# Side-chain replacements in a nanobody modelled against SinR

A tyrosine in a loop of Pseudomonas SinR marked one end of the site studied here, which extended across neighbouring helices and strands. The binder was a 126-residue nanobody. All structures and binding effects described below were predicted by computation, and none was measured at the bench.

Target sequence (possibly a single domain): MPQYLITYDLHQSGRNYEKVKQGITALGESAKLLESVWLVSHPYTASQIVDHLKVFIDGNDSVAVIELGKNWSTLRVLSEGVTFLKKHRP

Starting nanobody: QVQLQESGGGLVQAGGSLRLSCAASGSISIGATMGWYRQAPGKEREFVAGILIGGYARYADSVKGRFTISRDNAKNTVYLQMNSLKPEDTAVYYCAVKQSTYSGSTPYYYEVKTYWGQGTQVTVSS

Numbering runs sequentially along each chain and follows no antibody scheme. Initially, the binder's CDR2 loop surrounded that tyrosine, target Y44, while its CDR3 loop ran alongside target S30 and K32, joined to them by backbone hydrogen bonds. Each variant was built from the running best and compared with it.

## 1. Y110→W

The CDR3 replacement Y110→W was predicted to be damaging. Tyrosine had hydrogen-bonded to target K21, lain against K21, T25 and W38, and paired its backbone with S30. Tryptophan is larger and lacks the hydroxyl, but the variant could not be placed reliably, so the cause remained uncertain.

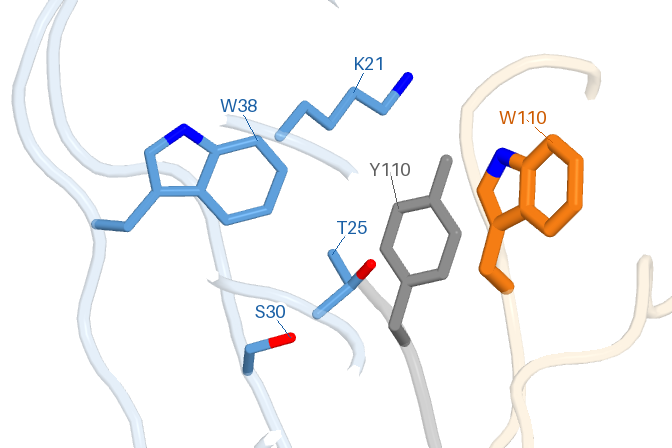
Y110→W overlaid on the earlier pose, with the old side chain gray, the new one orange, and target K21, T25, S30 and W38 blue. Only one of the repeated predictions is pictured each time, with dashes for its possible hydrogen bonds; the text counts only contacts that most of the models share.

## 2. I53→L, R58→Y, P107→N and Y108→S

Together, I53→L and R58→Y in CDR2 and P107→N and Y108→S in CDR3 were predicted to be damaging. Binder R58 had rested against target P43 and Y44, and binder Y108 against K32 and E80; the other two made only marginal contact. No dependable pose emerged, and no single replacement could be blamed.

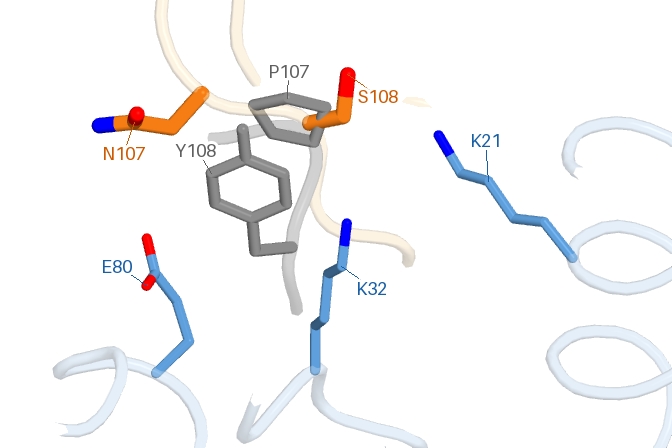
Y108→S and P107→N overlaid on the earlier pose, near target K21, K32 and E80.

## 3. L52→E

A damaging effect was predicted for L52→E in CDR2. Leucine had touched target Y44 and H52, whereas the glutamate variant found no convincing placement. A carboxylate was probably costly to bury against these rings.

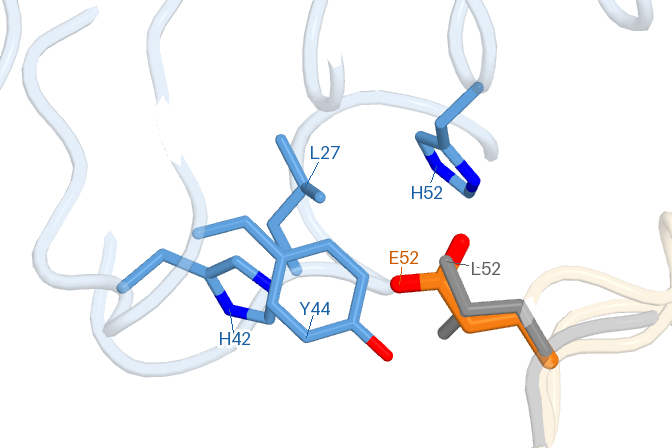
L52→E overlaid on the earlier pose, beside target L27, H42, Y44 and H52.

## 4. Y109→T

Y109→T, in CDR3, was predicted to be damaging. Tyrosine had hydrogen-bonded to target E29 and covered E29, A31, E80, T83 and F84. Threonine was probably too short to span this patch, and the variant's position was unresolved.

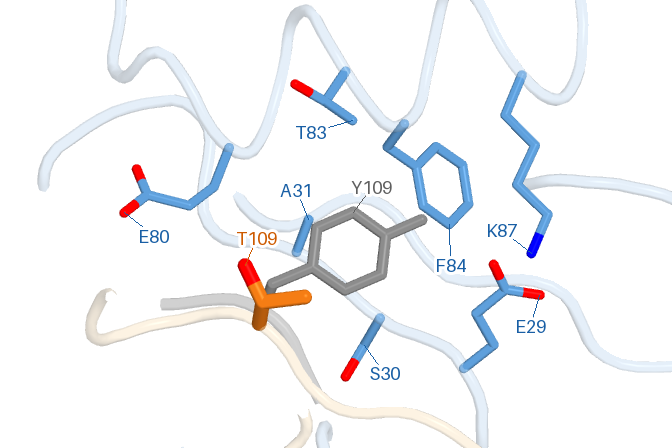
Y109→T among target E29, A31, E80, T83 and F84.

## 5. V112→T

The CDR3 replacement V112→T was predicted to be advantageous and entered the running best. Valine had leaned against target G28, while threonine hydrogen-bonded to the backbone of E29. Trading a methyl for a hydroxyl preserved the shape and plausibly satisfied an exposed backbone group.

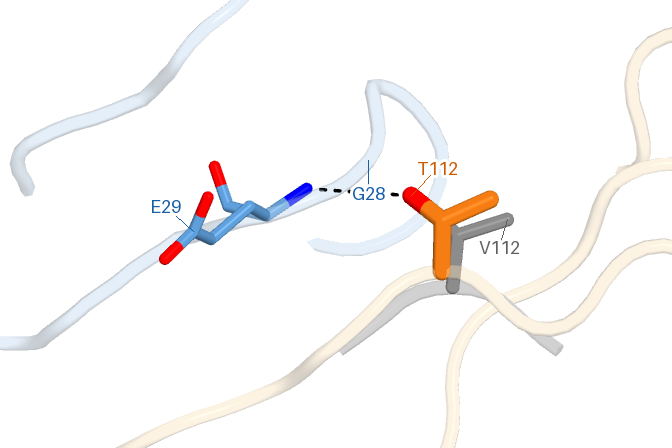
V112→T beside target G28 and E29.

## 6. G50→D

G50→D, in CDR2, was predicted to be advantageous and was carried forward. Glycine had bonded to target Y44 through its backbone alone; aspartate retained that bond and added one from its side chain, the likely source of the gain. Elsewhere, binder S100 settled against target T25, and binder L52 lost contact with target H52.

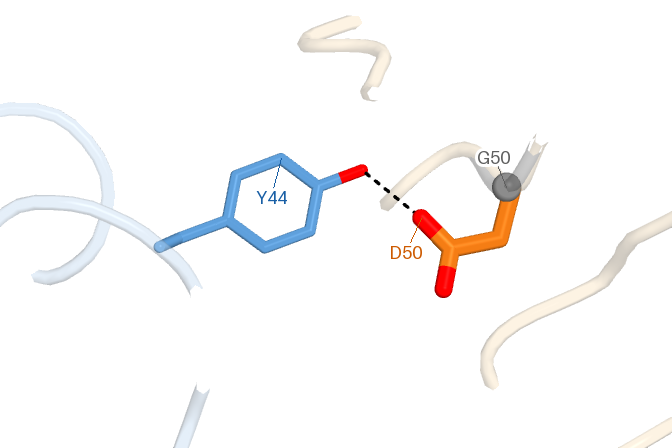
G50→D next to target Y44.

## 7. L52→M

The prediction for L52→M was damaging. Methionine kept leucine's contact with target Y44 and also reached H52, so the contacts did not explain the decline. Compact, branched leucine may have fitted better than a flexible chain.

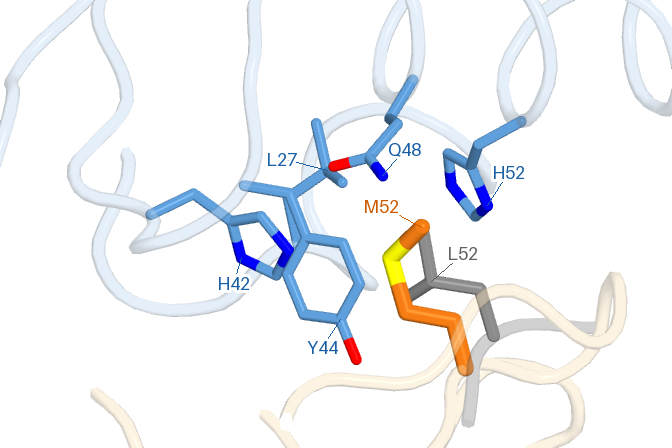
L52→M near target Y44 and H52.

## 8. P107→K

P107→K, in CDR3, was predicted to be tolerated, leaving the running best unchanged. Both residues bonded to target K21 through their backbone, which suggested that the side chain mattered little. Binder T106 gained a contact with target E80, without evident benefit.

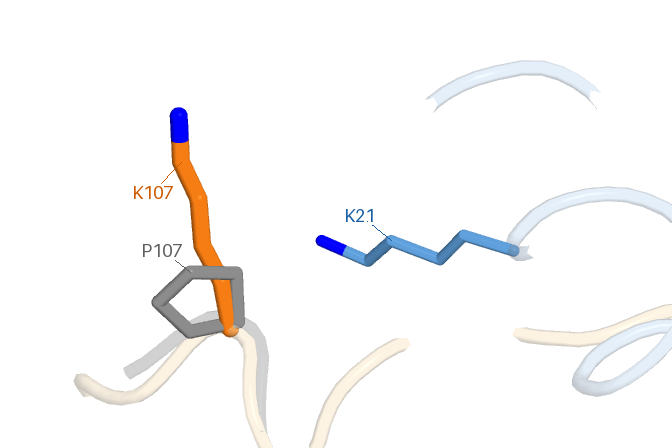
P107→K beside target K21.

## 9. I53→W

In CDR2, I53→W was predicted to be tolerated but was not retained. Isoleucine had touched target V55 and F56, and tryptophan touched only F56. This hydrophobic patch apparently accepted a larger group without rewarding it.

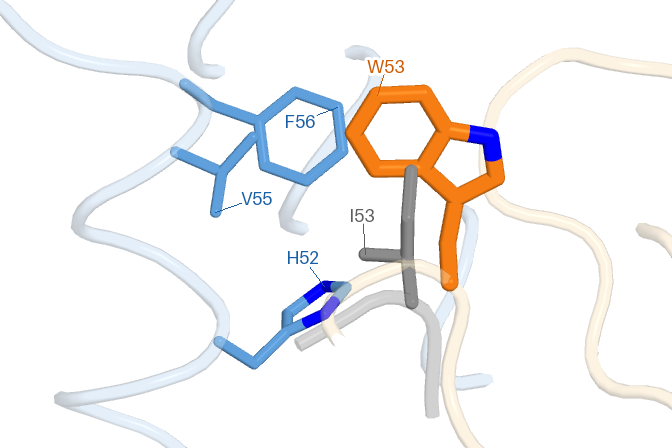
I53→W near target H52, V55 and F56.

## 10. I30→N

The CDR1 replacement I30→N was predicted to be damaging. Isoleucine had rested on target F56, which asparagine only grazed. A polar amide was probably a poor partner for the phenyl ring.

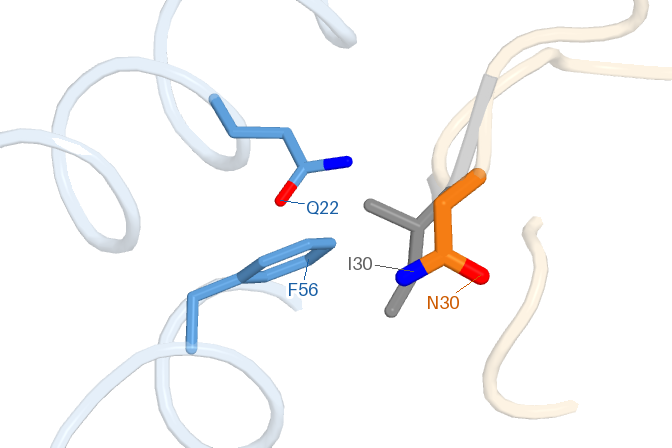
I30→N near target Q22 and F56.

## 11. Y56→Q

An advantageous effect was predicted for Y56→Q in CDR2, and it joined the running best. Glutamine preserved the backbone bond to target Y44 and the contacts with Y44, Q48 and D51, but gave up tyrosine's hydrogen bond to D51. Binder L52 regained target H52. The slimmer side chain may have let the loop seat better, although the contacts offered no clear explanation.

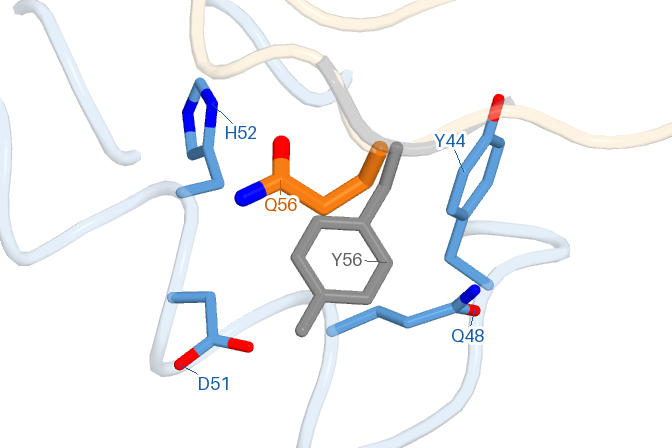
Y56→Q among target Y44, Q48, D51 and H52.

## 12. Y109→T

On the updated background, Y109→T was predicted to be damaging, as before. Threonine touched only target E80, losing the hydrogen bond to E29 and the contacts with E29, A31, T83 and F84. This supported the inference that the position needed tyrosine's reach.

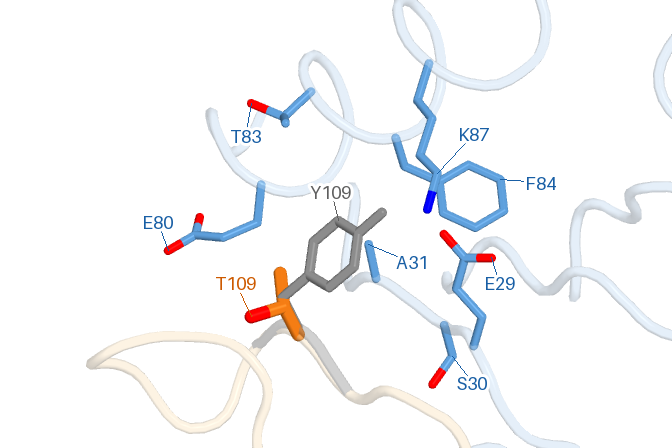
Y109→T with target E29, A31, E80, T83 and F84.

## 13. Y110→D

Y110→D was predicted to be severely damaging. Tyrosine had covered target K21, T25 and W38, and without it no credible pose was obtained. Aspartate might in principle pair with the lysine, but it probably could not substitute for a broad aromatic surface.

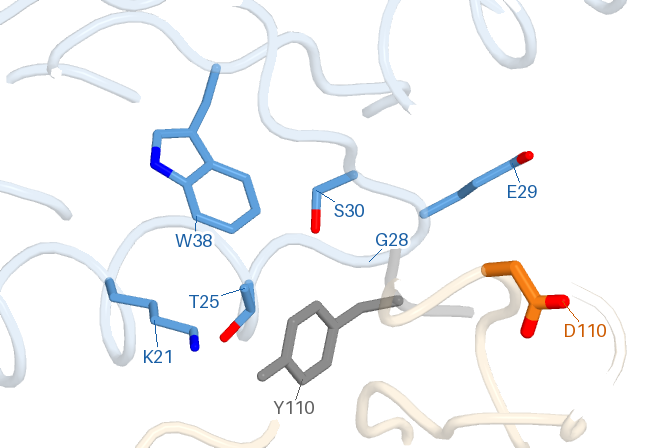
Y110→D overlaid on the earlier pose, near target K21, T25, S30 and W38.

## 14. G54→N, Y102→S, P107→K and Y110→W

The combination of G54→N in CDR2 with Y102→S, P107→K and Y110→W in CDR3 was predicted to be advantageous, and all four were carried forward. Binder N54 hydrogen-bonded to the backbone of target D51, where glycine had merely brushed V55. Position 102 made no lasting contact in either form, and position 107 kept its backbone bond to target K21. Binder W110 lost the hydrogen bond to K21 but preserved tyrosine's other contacts.

Binder Q56 and S100 gained bonds to the backbones of target Q48 and G28, respectively, and binder Y108 reached L78. Meanwhile, binder L52 left target H52, and Q56 no longer lay against Y44 or D51. No replacement could be credited individually; tryptophan had been damaging alone on the starting design, so it was either suited to the new context or offset by its companions.

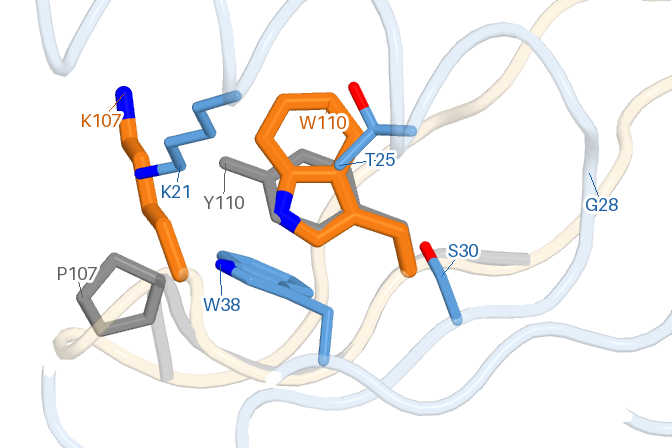
Y110→W and P107→K near target K21, T25, S30 and W38.

## 15. G31→R

G31→R, in CDR1, was predicted to be damaging. Where glycine had scarcely met the target, arginine hydrogen-bonded to Q22 and pressed against Q22, A26 and F56. However, binder I53 lost target F56, and binder N54 lost its bond to D51, suggesting that the added bulk displaced CDR2.

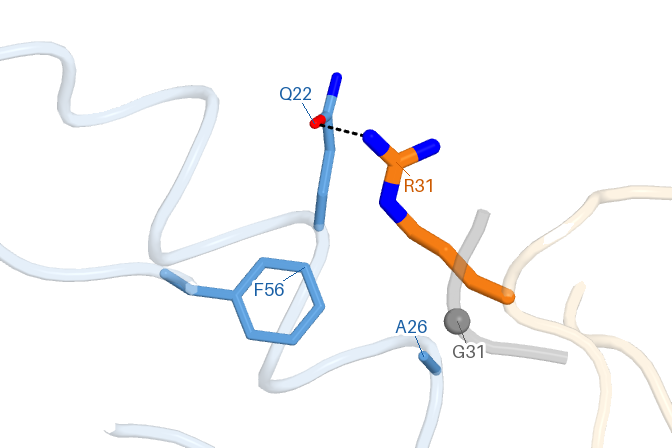
G31→R beside target Q22, A26 and F56.

## 16. I30→Y, Q56→M, R58→F and W110→R

Severe damage was predicted when I30→Y, Q56→M, R58→F and W110→R were combined. Binder Y30 left target F56 and only skimmed Q22. Binder M56 and F58 touched the target but lacked their predecessors' hydrogen bonds, and R110 kept target T25 and S30 while losing K21 and W38. Binder D50 and S100 also lost hydrogen bonds. New contacts, including a salt bridge from binder E111 to target K87, evidently did not compensate, and the individual contributions could not be separated.

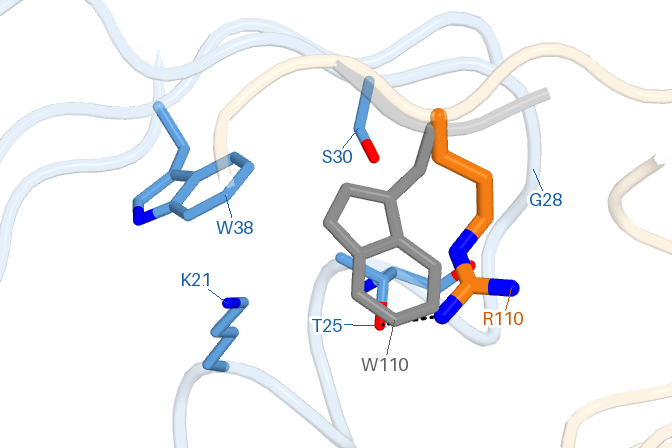
W110→R near target K21, T25, S30 and W38.

## 17. Q56→Y

The reversion Q56→Y was predicted to be damaging. Tyrosine recovered its contacts with target Y44 and D51, including the D51 hydrogen bond, but lost glutamine's bond to the Q48 backbone. Binder I53 also left target F56, and binder N54 released D51. As variant 11 had suggested, the ring may have hindered the seating of CDR2.

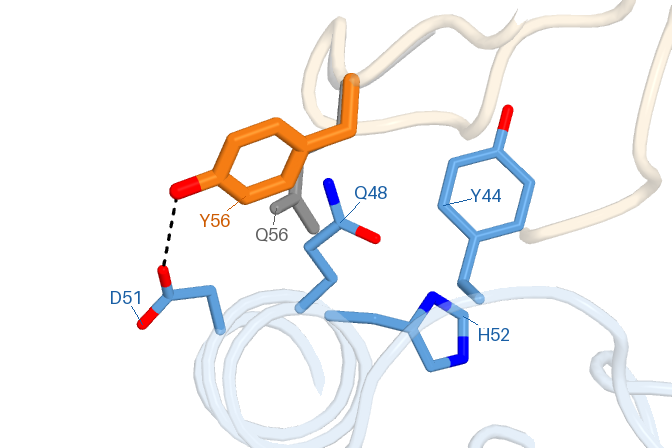
Q56→Y among target Y44, Q48, D51 and H52.

## 18. L52→M

Retested here, L52→M was again predicted to be damaging. Methionine once more added target H52 to leucine's contact with Y44, so the preference for leucine was consistent but unexplained by the contacts.

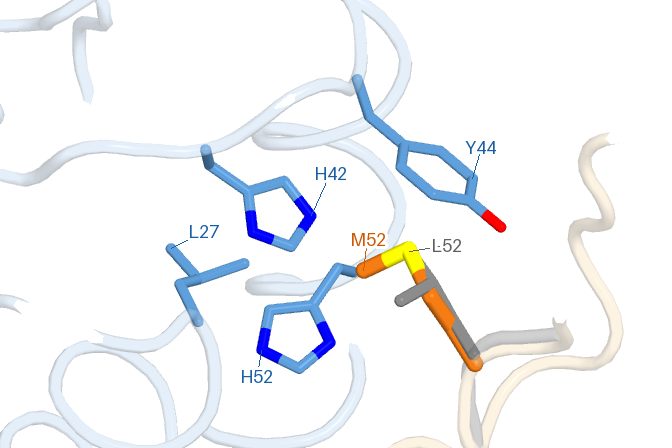
L52→M beside target H42, Y44 and H52.

## 19. D50→G

Reversing an earlier change with D50→G was predicted to be severely damaging. Aspartate had lain against target Y44 and bonded to it through both backbone and side chain; with glycine, the binder could not be placed reliably. The aspartate had apparently become an anchor for CDR2.

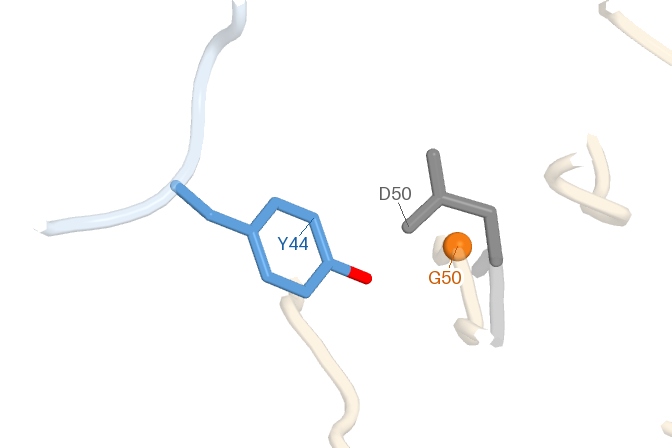
D50→G next to target Y44.

## What the predictions favor

The best design overall was variant 14, which carried G50→D, G54→N, Y56→Q, Y102→S, P107→K, Y110→W and V112→T. It was predicted to bind far better than the start, with a confidently modelled interface.

Final nanobody: QVQLQESGGGLVQAGGSLRLSCAASGSISIGATMGWYRQAPGKEREFVADILINGQARYADSVKGRFTISRDNAKNTVYLQMNSLKPEDTAVYYCAVKQSTSSGSTKYYWETKTYWGQGTQVTVSS

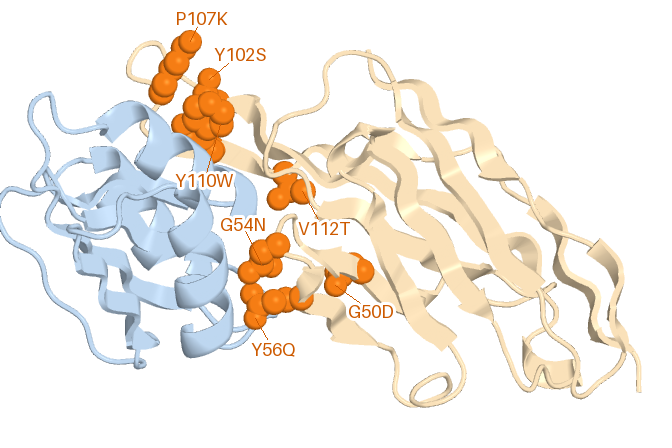
The final complex, with the target pale blue, the binder pale orange and side chains differing from the start as orange spheres.

Around target Y44 and the adjoining helix, the predictions favored a hydrogen-bonding aspartate at binder position 50, leucine at 52 and glutamine at 56, with R58 and N54 supplying further contacts. Target F56 was met by hydrophobic side chains at binder positions 30 and 53.

In CDR3, they favored backbone pairing from positions 108 and 110, tyrosine at 109 spanning target E29 to F84, and a large aromatic at 110 over target K21, T25 and W38. A small hydroxyl-bearing residue at 112 suited the backbone of target E29, while position 107 accepted either proline or lysine.

The changes to avoid in the binder were acidic residues at 52 or 110, methionine at 52, a short side chain at 109, asparagine at 30, arginine at 31, and a return to glycine at 50 or tyrosine at 56. Extra contacts alone did not ensure a better prediction, particularly when neighbouring residues lost theirs.